Mutating a nanobody against an Anaeromicrobium DUF1499 domain-containing protein

Target, the DUF1499 domain-containing protein from Anaeromicrobium: MKTGWIGLGAITVYTYSKNNSIPNNLGVHEGRLAKLPYARKGVSTQTNNFEKQIEPMKFKGSLEKSKERIKKIINRYSNSKIIKEEKNYLHVVFESSKMKFKDDVEFYFNEEKKIIDCRSVARVGYYDFKVNRKRYAKIREEYR

Starting nanobody, numbered sequentially along the chain: EVQLVESGGGLVQAGGSLRLSCVASGIITSGRVMAWYRQPPGNERDWVATIWRDGTDYADSVKGRFTVSRDNAKNTLYLQMNSLEPEDTATYYCWDHITDIWGQGTLVTVSS

Structure prediction before any mutation:
């Protein structure tokens, strides 16, 4: 059995499977969103890695008003779907048009600190934190 | 190791002024979201002021009297407190958003 051919088939199946599986580490744990993966495929307001760092957003009024403002912006994107909503948390999936690659975008609304934290990570790929960074910058600008 | 060290607290008469310092090590303060909080004796910790990359925000109780700033060359965050009132009596804490680390605090006592 030739390793190269089986390896390519296994990589393709792995990529497809990973793209269609919700990561296990999503959510808020003790005020923190998950750390970014080692690969260069995401951005976070809570990372020390300068290349992957993005700035959080401040509340506009109450937690509820701030969350509704974010949801309104998200709903303008035809390629987005809100997967989970809690009082202080949103999980949104963005999907590319052709290959249907998925990005998981999480918002944490910290009521005590009046800060909105964000983590935006592609499920597959190595060099796509620029897409995640550019999308976040657009959302932040519209949120202003 | 990330460390935040507050200083500049003390006893001051009502109407007076103090400037608090928060010296950071293990992080570079420039461009980071950082904040001051205070804990009055026997009470919960309250938000005072936040410095962002491009601006500042203040609690209503301190607007116009307190100013948060930073000196990037000294890697230091400041809180200038003017027109102090007895209700400003508290231990003041510096906080860094990314690391979620607090300093140990500096006590400010405002006498009437």
């Amino acid at each position: 059995m030739k390793t190269g051919w089986i390896g390519l088939g296994a990589i393709t199946v792995y990529t497809y499977s990973k793209n269609n599986s919700i990561p296990n580490n999503l959510g808020v744990h003790e005020g923190r969103l998950a750390k970014l993966p080692y690969a260069r495929k995401g951005v976070s307001t809570q990372t020390n890695n300068f290349e992957k760092q993005i700035e959080p957003m401040k509340f506009k009024g109450s937690l509820e008003k701030s969350k509704e403002r974010i949801k309104k912006i998200i709903n303008r994107y035809s390629n987005s779907k809100i997967i989970k909503e809690e009082k202080n948390y949103l999980h949104v999936v963005f999907e590319s048009s052709k290959m249907k690659f998925k990005d998981d975008v999480e918002f944490y609304f910290n009521e005590e600190k009046k800060i909105i934290d964000c983590r935006s990570v592609a499920r597959v790929g190595y060099y796509d934190f620029k897409v995640n960074r550019k999308r976040y910058a657009k959302i932040r600008e519209e949120y202003r | 190791e990330v460390q935040l060290v507050e200083s500049g607290g003390g006893l001051v008469q009502a109407g007076g002024s103090l400037r608090l310092s928060c010296v950071a090590s293990g992080i570079i303060t420039s461009g980071r979201v950082m904040a001051w909080y205070r804990q009055p004796p026997g009470n919960e910790r309250d938000w005072v002021a936040t410095i962002w990359r491009d601006g500042t925000d203040y609690a209503d109780s301190v607007k116009g009297r307190f100013t948060v700033s930073r000196d990037n060359a000294k890697n230091t965050l400041y809180l200038q407190m003017n027109s102090l009132e007895p209700e400003d009596t508290a231990t003041y804490y510096c906080w860094d958003h990314i690391t979620d680390i607090w300093g140990q605090g500096t006590l400010v006592t405002v006498s009437s």

All structures and outcomes here are computed predictions, and none has been tested experimentally.

1. The first variant makes W52D, D54E, T56V and I98L in the nanobody. W52 in CDR2 lies against target P56, M57, K58 and I115, I98 in CDR3 contacts target R32, N48 and Q53, and the other two have no stable partner. With these mutations, binding would probably improve. D52 forms salt bridges to target K58 and R140, and E54 to R140 and R144, while V56 grazes K58 and L98 keeps only Q53. Charge pairing with this basic patch may outweigh the lost aromatic packing, though no single mutation can be credited. This becomes the baseline.

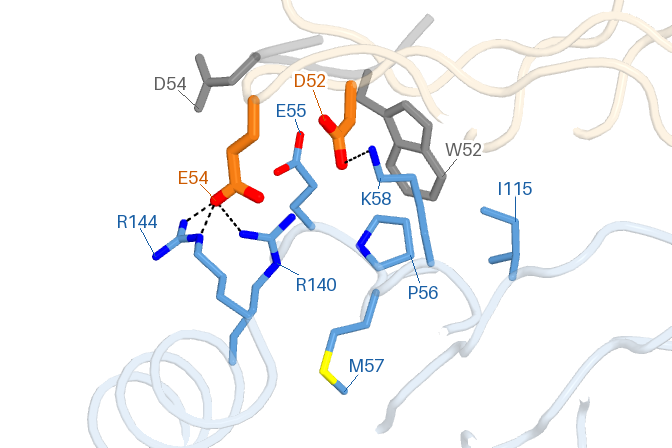
W52D and D54E near target E55, K58, R140 and R144, with old side chains gray, new ones orange and target residues blue. Dashes in these pictures mark polar contacts in a single prediction; only those that persist from model to model count as bonds in the text.

2. Next come V33P, D52F, V56T and T99S. V33 rests on target E55 and P56, D52 bridges K58 and R140, V56 grazes K58, and T99 has no regular contact. The predicted verdict is a large loss. The nanobody shifts, F52 settles on target E55 and P56, and P33 just reaches Q53. Losing the salt bridges and putting proline into CDR1 could both contribute.

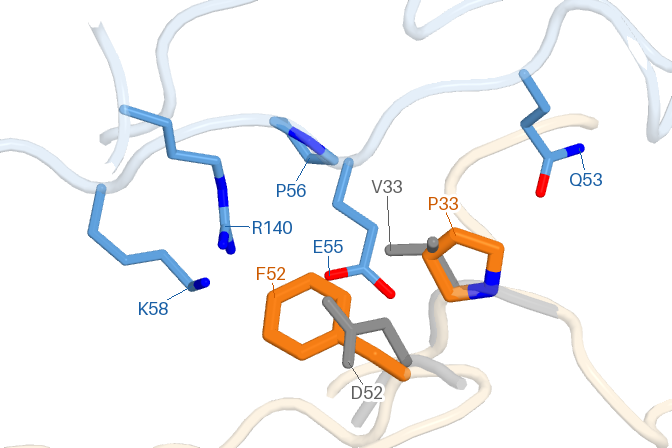
D52F and V33P near target Q53, E55, P56, K58 and R140, with the old binder laid onto the new pose.

3. This variant combines G31Y, T50K, D52N and D57L. G31 brushes target E55, while T50, D52 and D57 surround target K58, both aspartates pairing with its charge. It will presumably bind far more weakly than the baseline. No reliable pose emerges, but removing two acids and adding a lysine beside K58 plausibly turns attraction into repulsion.

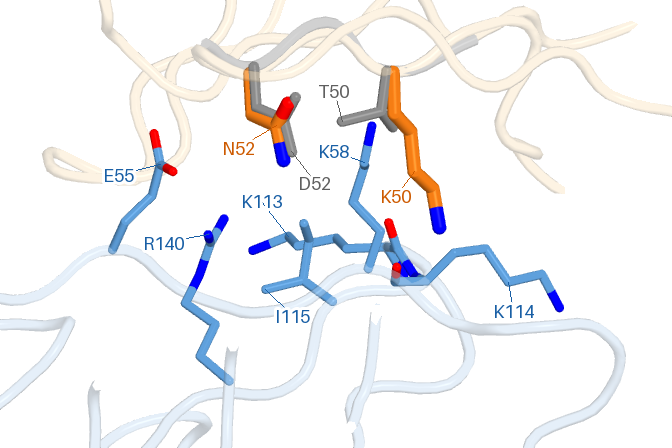
D52N and T50K laid onto the earlier design's pose, near target E55, K58, K114 and R140.

4. G55Y changes a CDR2 glycine that only skims target K58. The computed outcome is a strongly destabilized complex. The nanobody cannot be placed with confidence, so contacts offer no explanation. The loop may need glycine's backbone freedom, or lack room for a ring.

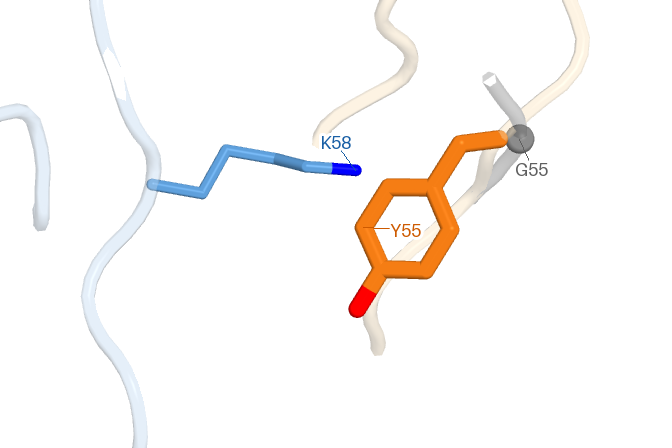
G55Y laid onto the earlier design's pose, beside target K58.

5. R53I replaces a CDR2 arginine that lies against target E55. If this mutation were made, predicted binding would be badly compromised. I53 hardly reaches E55, and nanobody V33 loses its contact there too. An exposed carboxylate is probably a poor neighbor for a branched hydrocarbon that cannot hydrogen-bond to it.

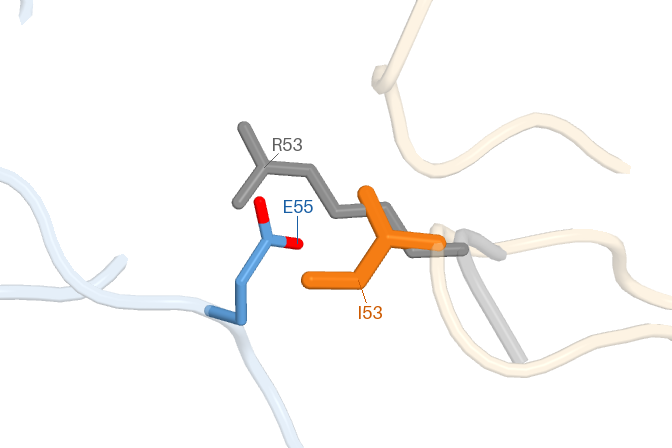
R53I beside target E55.

6. V33W and D57N alter the valine on target E55 and P56 and an aspartate paired with target K58. The modelled verdict is a heavy loss. W33 keeps the valine's contacts and extends to K58, N57 touches K58 without a salt bridge, and nanobody D52 stops packing there. Crowding, lost charge or both may disturb the lysine's surroundings.

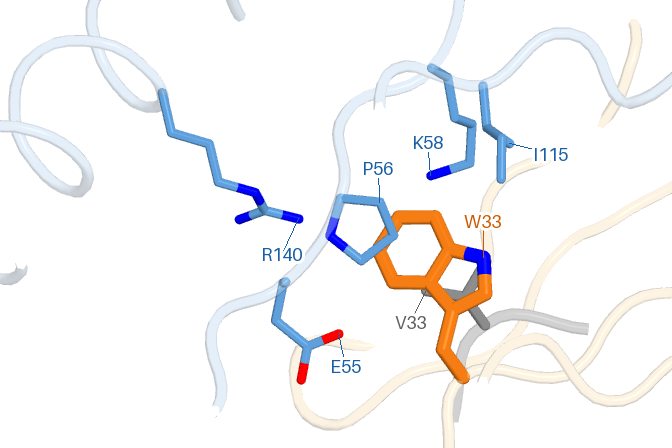
V33W among target E55, P56, K58, I115 and R140.

7. E54Q and T99S come together. E54 forms salt bridges with target R140 and R144, whereas T99 makes no lasting contact. The variant is expected to bind more strongly than the baseline. Q54 still lies against R144, S99 stays free of the target, and nanobody L98 leaves target Q53. These contacts do not explain the gain, though they suggest that position 54 need not be charged. Both mutations enter the baseline.

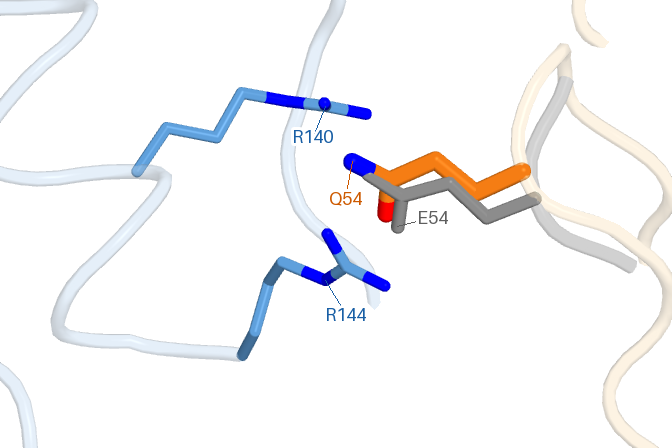
E54Q beside target R140 and R144.

8. H97G removes a CDR3 histidine that sits against target T45 and P56 and hydrogen-bonds to the strand residue D117. The predicted outcome is a much less stable complex. G97 only brushes T45 and P56, the hydrogen bond disappears, and the pose shifts. The histidine probably anchors CDR3, and glycine may also loosen the loop.

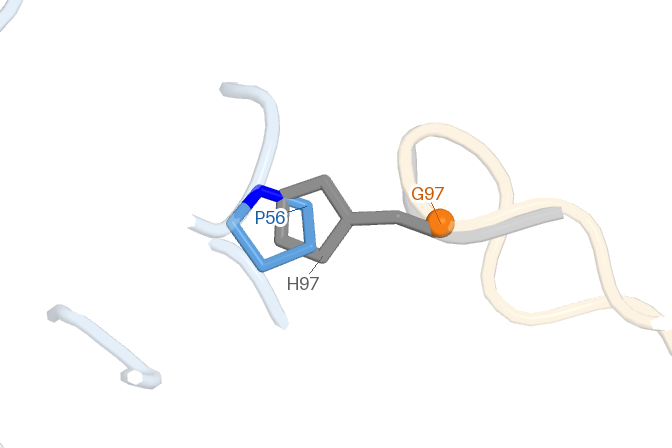
H97G near target P56, with the old binder laid onto the new pose.

9. T50S and V56E change two neighbors of target K58, with T50 packed against it and V56 at the edge of contact. Making both would probably weaken binding severely. S50 and E56 merely graze the lysine, and nanobody V33 loses target E55. The new acid forms no salt bridge, so it apparently cannot offset the lost threonine packing.

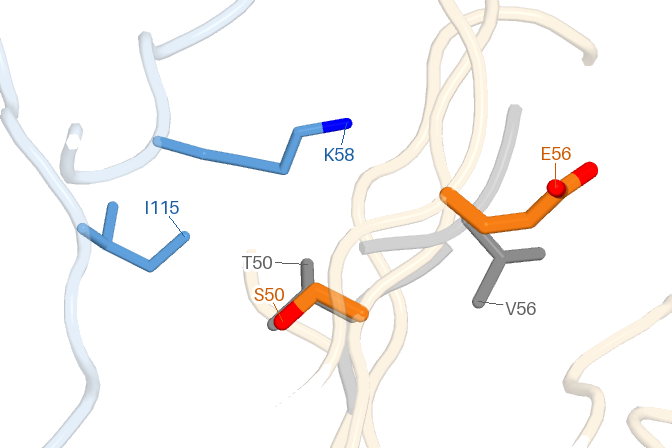
T50S and V56E near target K58 and I115.

10. H97S puts a small polar residue in place of the histidine contacting target T45, P56 and D117. The computed verdict is a large loss. S97 retains only P56, and nanobody D52 loses its bridge to target R140. Taken with glycine, this suggests that the site needs histidine's reach to pack and hydrogen-bond at once.

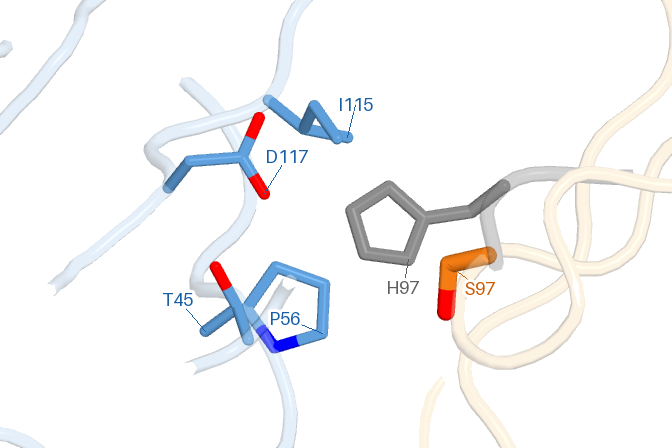
H97S among target T45, P56, I115 and D117.

11. D100E lengthens the CDR3 acid that pairs with target K113. This variant is predicted to bind far more weakly than the baseline. E100 pairs with the target's R32 instead. The extra methylene seems to carry the charge away from K113, and the new salt bridge is apparently no substitute.

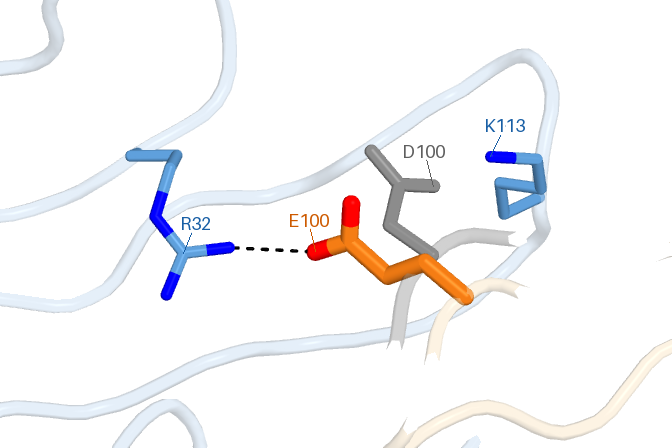
D100E with target R32 and K113.

12. T50Y and L98F replace residues resting on target K58 and Q46, respectively. In the prediction, the pair greatly destabilizes the complex. Y50 adds target I115, and F98 moves to T47 and N48, but nanobody D52 and Q54 lose their packing on target K58 and R144. The rings may gain their contacts at the cost of seating CDR2 less well.

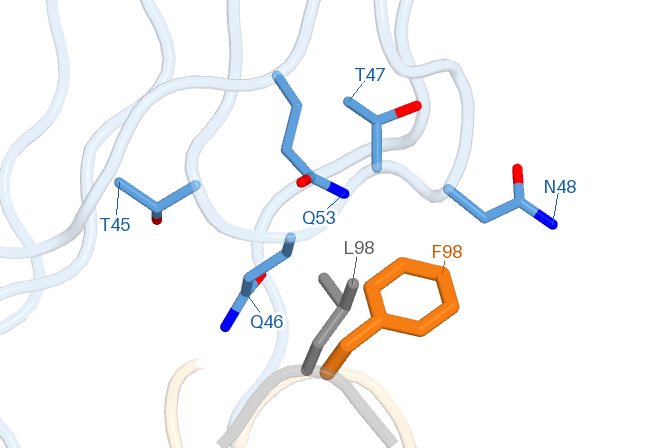
L98F near target T45, Q46, T47, N48 and Q53.

13. V56T and L98V change the valine grazing target K58 and the leucine on target Q46. With both in place, modelled binding would suffer greatly. T56 remains marginal, while V98 contacts target N48 and makes a backbone hydrogen bond to target R32. Nanobody D52 and Q54 again lose packing, a possible cause that cannot be assigned to either mutation alone.

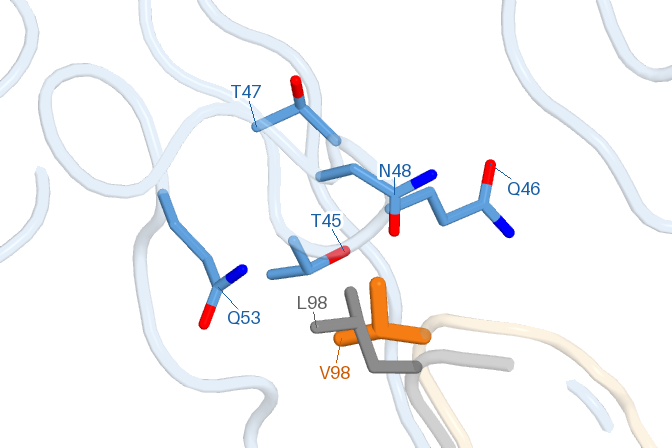
L98V near target T45, Q46, T47, N48 and Q53.

14. This variant carries G31I, Q54E, G55L and V56I. Q54 lies on target R144, G31 skims target E55, and G55 and V56 skim target K58. The predicted verdict is a steep loss. There is no dependable pose to interpret. Replacing G55 is a reasonable suspect given G55Y, although the other three mutations may contribute.

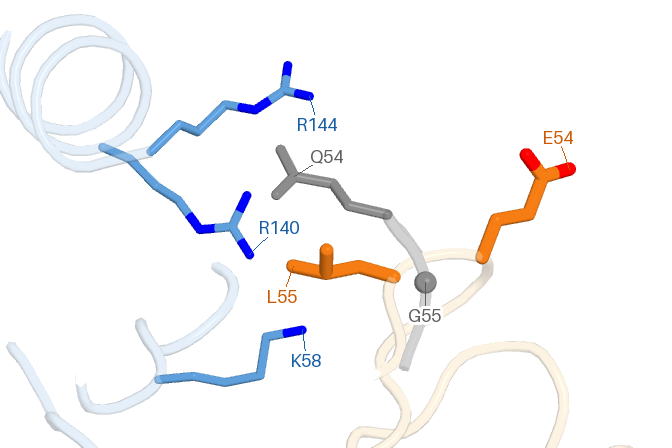
Q54E and G55L laid onto the earlier design's pose, near target K58, R140 and R144.

15. R53T changes an arginine that, in the current baseline, meets target E55 through packing, a salt bridge and a backbone hydrogen bond. The variant will presumably show stronger binding than the baseline in this prediction. T53 keeps the packing and backbone bond, and exchanges the salt bridge for a side-chain hydrogen bond. A short hydroxyl donor may hold E55 at less cost in flexibility than arginine, while supplying the polarity isoleucine lacks. R53T is carried forward.

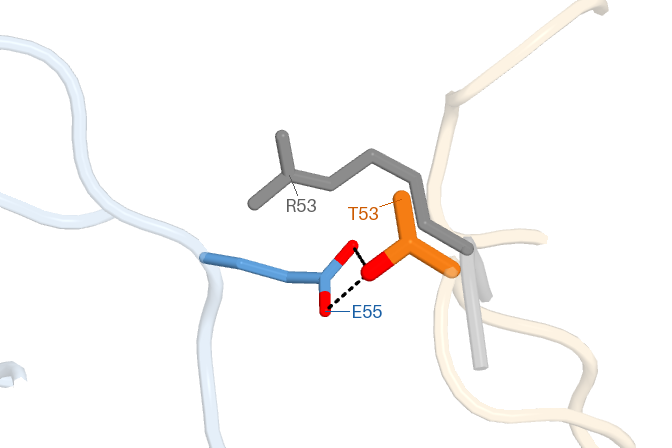
R53T beside target E55.

16. D52W and Q54D restore two starting residues. D52 bridges target K58 and R140, and Q54 now rests on both R140 and R144. The modelled outcome is a sharply destabilized complex. W52 covers target E55 through K58 and I115, and D54 pairs with R144, but nanobody T50 and G55 lose their hold on K58. Broad aromatic contact seems a poor exchange for the polar network around that lysine, though Q54D may share the responsibility.

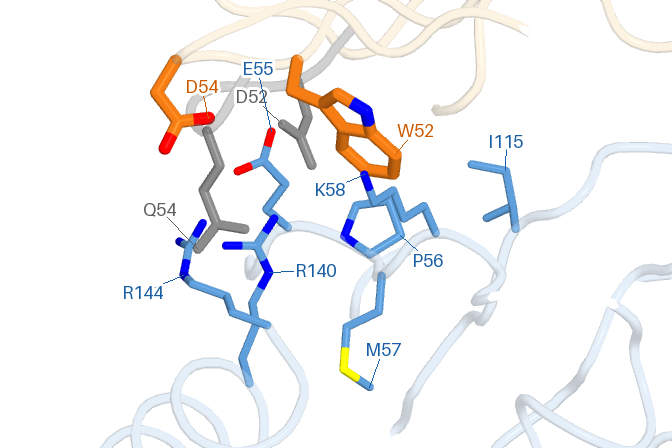
D52W and Q54D among target E55, P56, M57, K58, I115, R140 and R144.

The best design is variant 15, which carries W52D, R53T, D54Q, T56V, I98L and T99S. Its interface is confidently modelled, and it is predicted to bind far better than the starting nanobody.

Final sequence: EVQLVESGGGLVQAGGSLRLSCVASGIITSGRVMAWYRQPPGNERDWVATIDTQGVDYADSVKGRFTVSRDNAKNTLYLQMNSLEPEDTATYYCWDHLSDIWGQGTLVTVSS

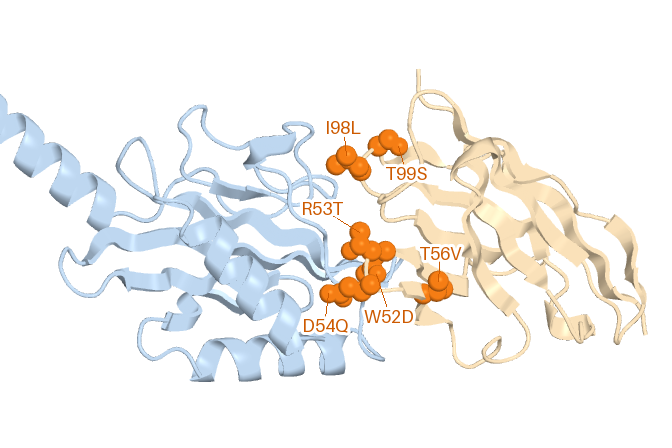
The whole final complex, with the target pale blue, the binder pale orange and side chains that differ from the start as orange spheres.

Against this target, the predictions favor a compact, largely polar CDR2 fitted around target K58. Nanobody D52 and D57 supply the acids, with D52 also reaching target R140 despite its closeness to E55. T50 packs against the lysine, and G55 offers it a backbone hydrogen bond. Target E55 is best served by a short donor, threonine, at nanobody position 53, and a neutral glutamine at 54 suffices against target R140 and R144. Of these CDR2 preferences, only those at 53 and 55 rest on single mutations.

In CDR3, the predictions favor histidine at 97 for target T45, P56 and D117, and aspartate at 100 for target K113, against which nanobody Y37, W95 and W102 also pack. They argue against shrinking H97, lengthening D100, putting bulk at 55 or placing a hydrophobic residue at 53. Less directly, the combined mutations argue against aromatic rings at 33, 50, 52 and 98, and against removing the acids around target K58.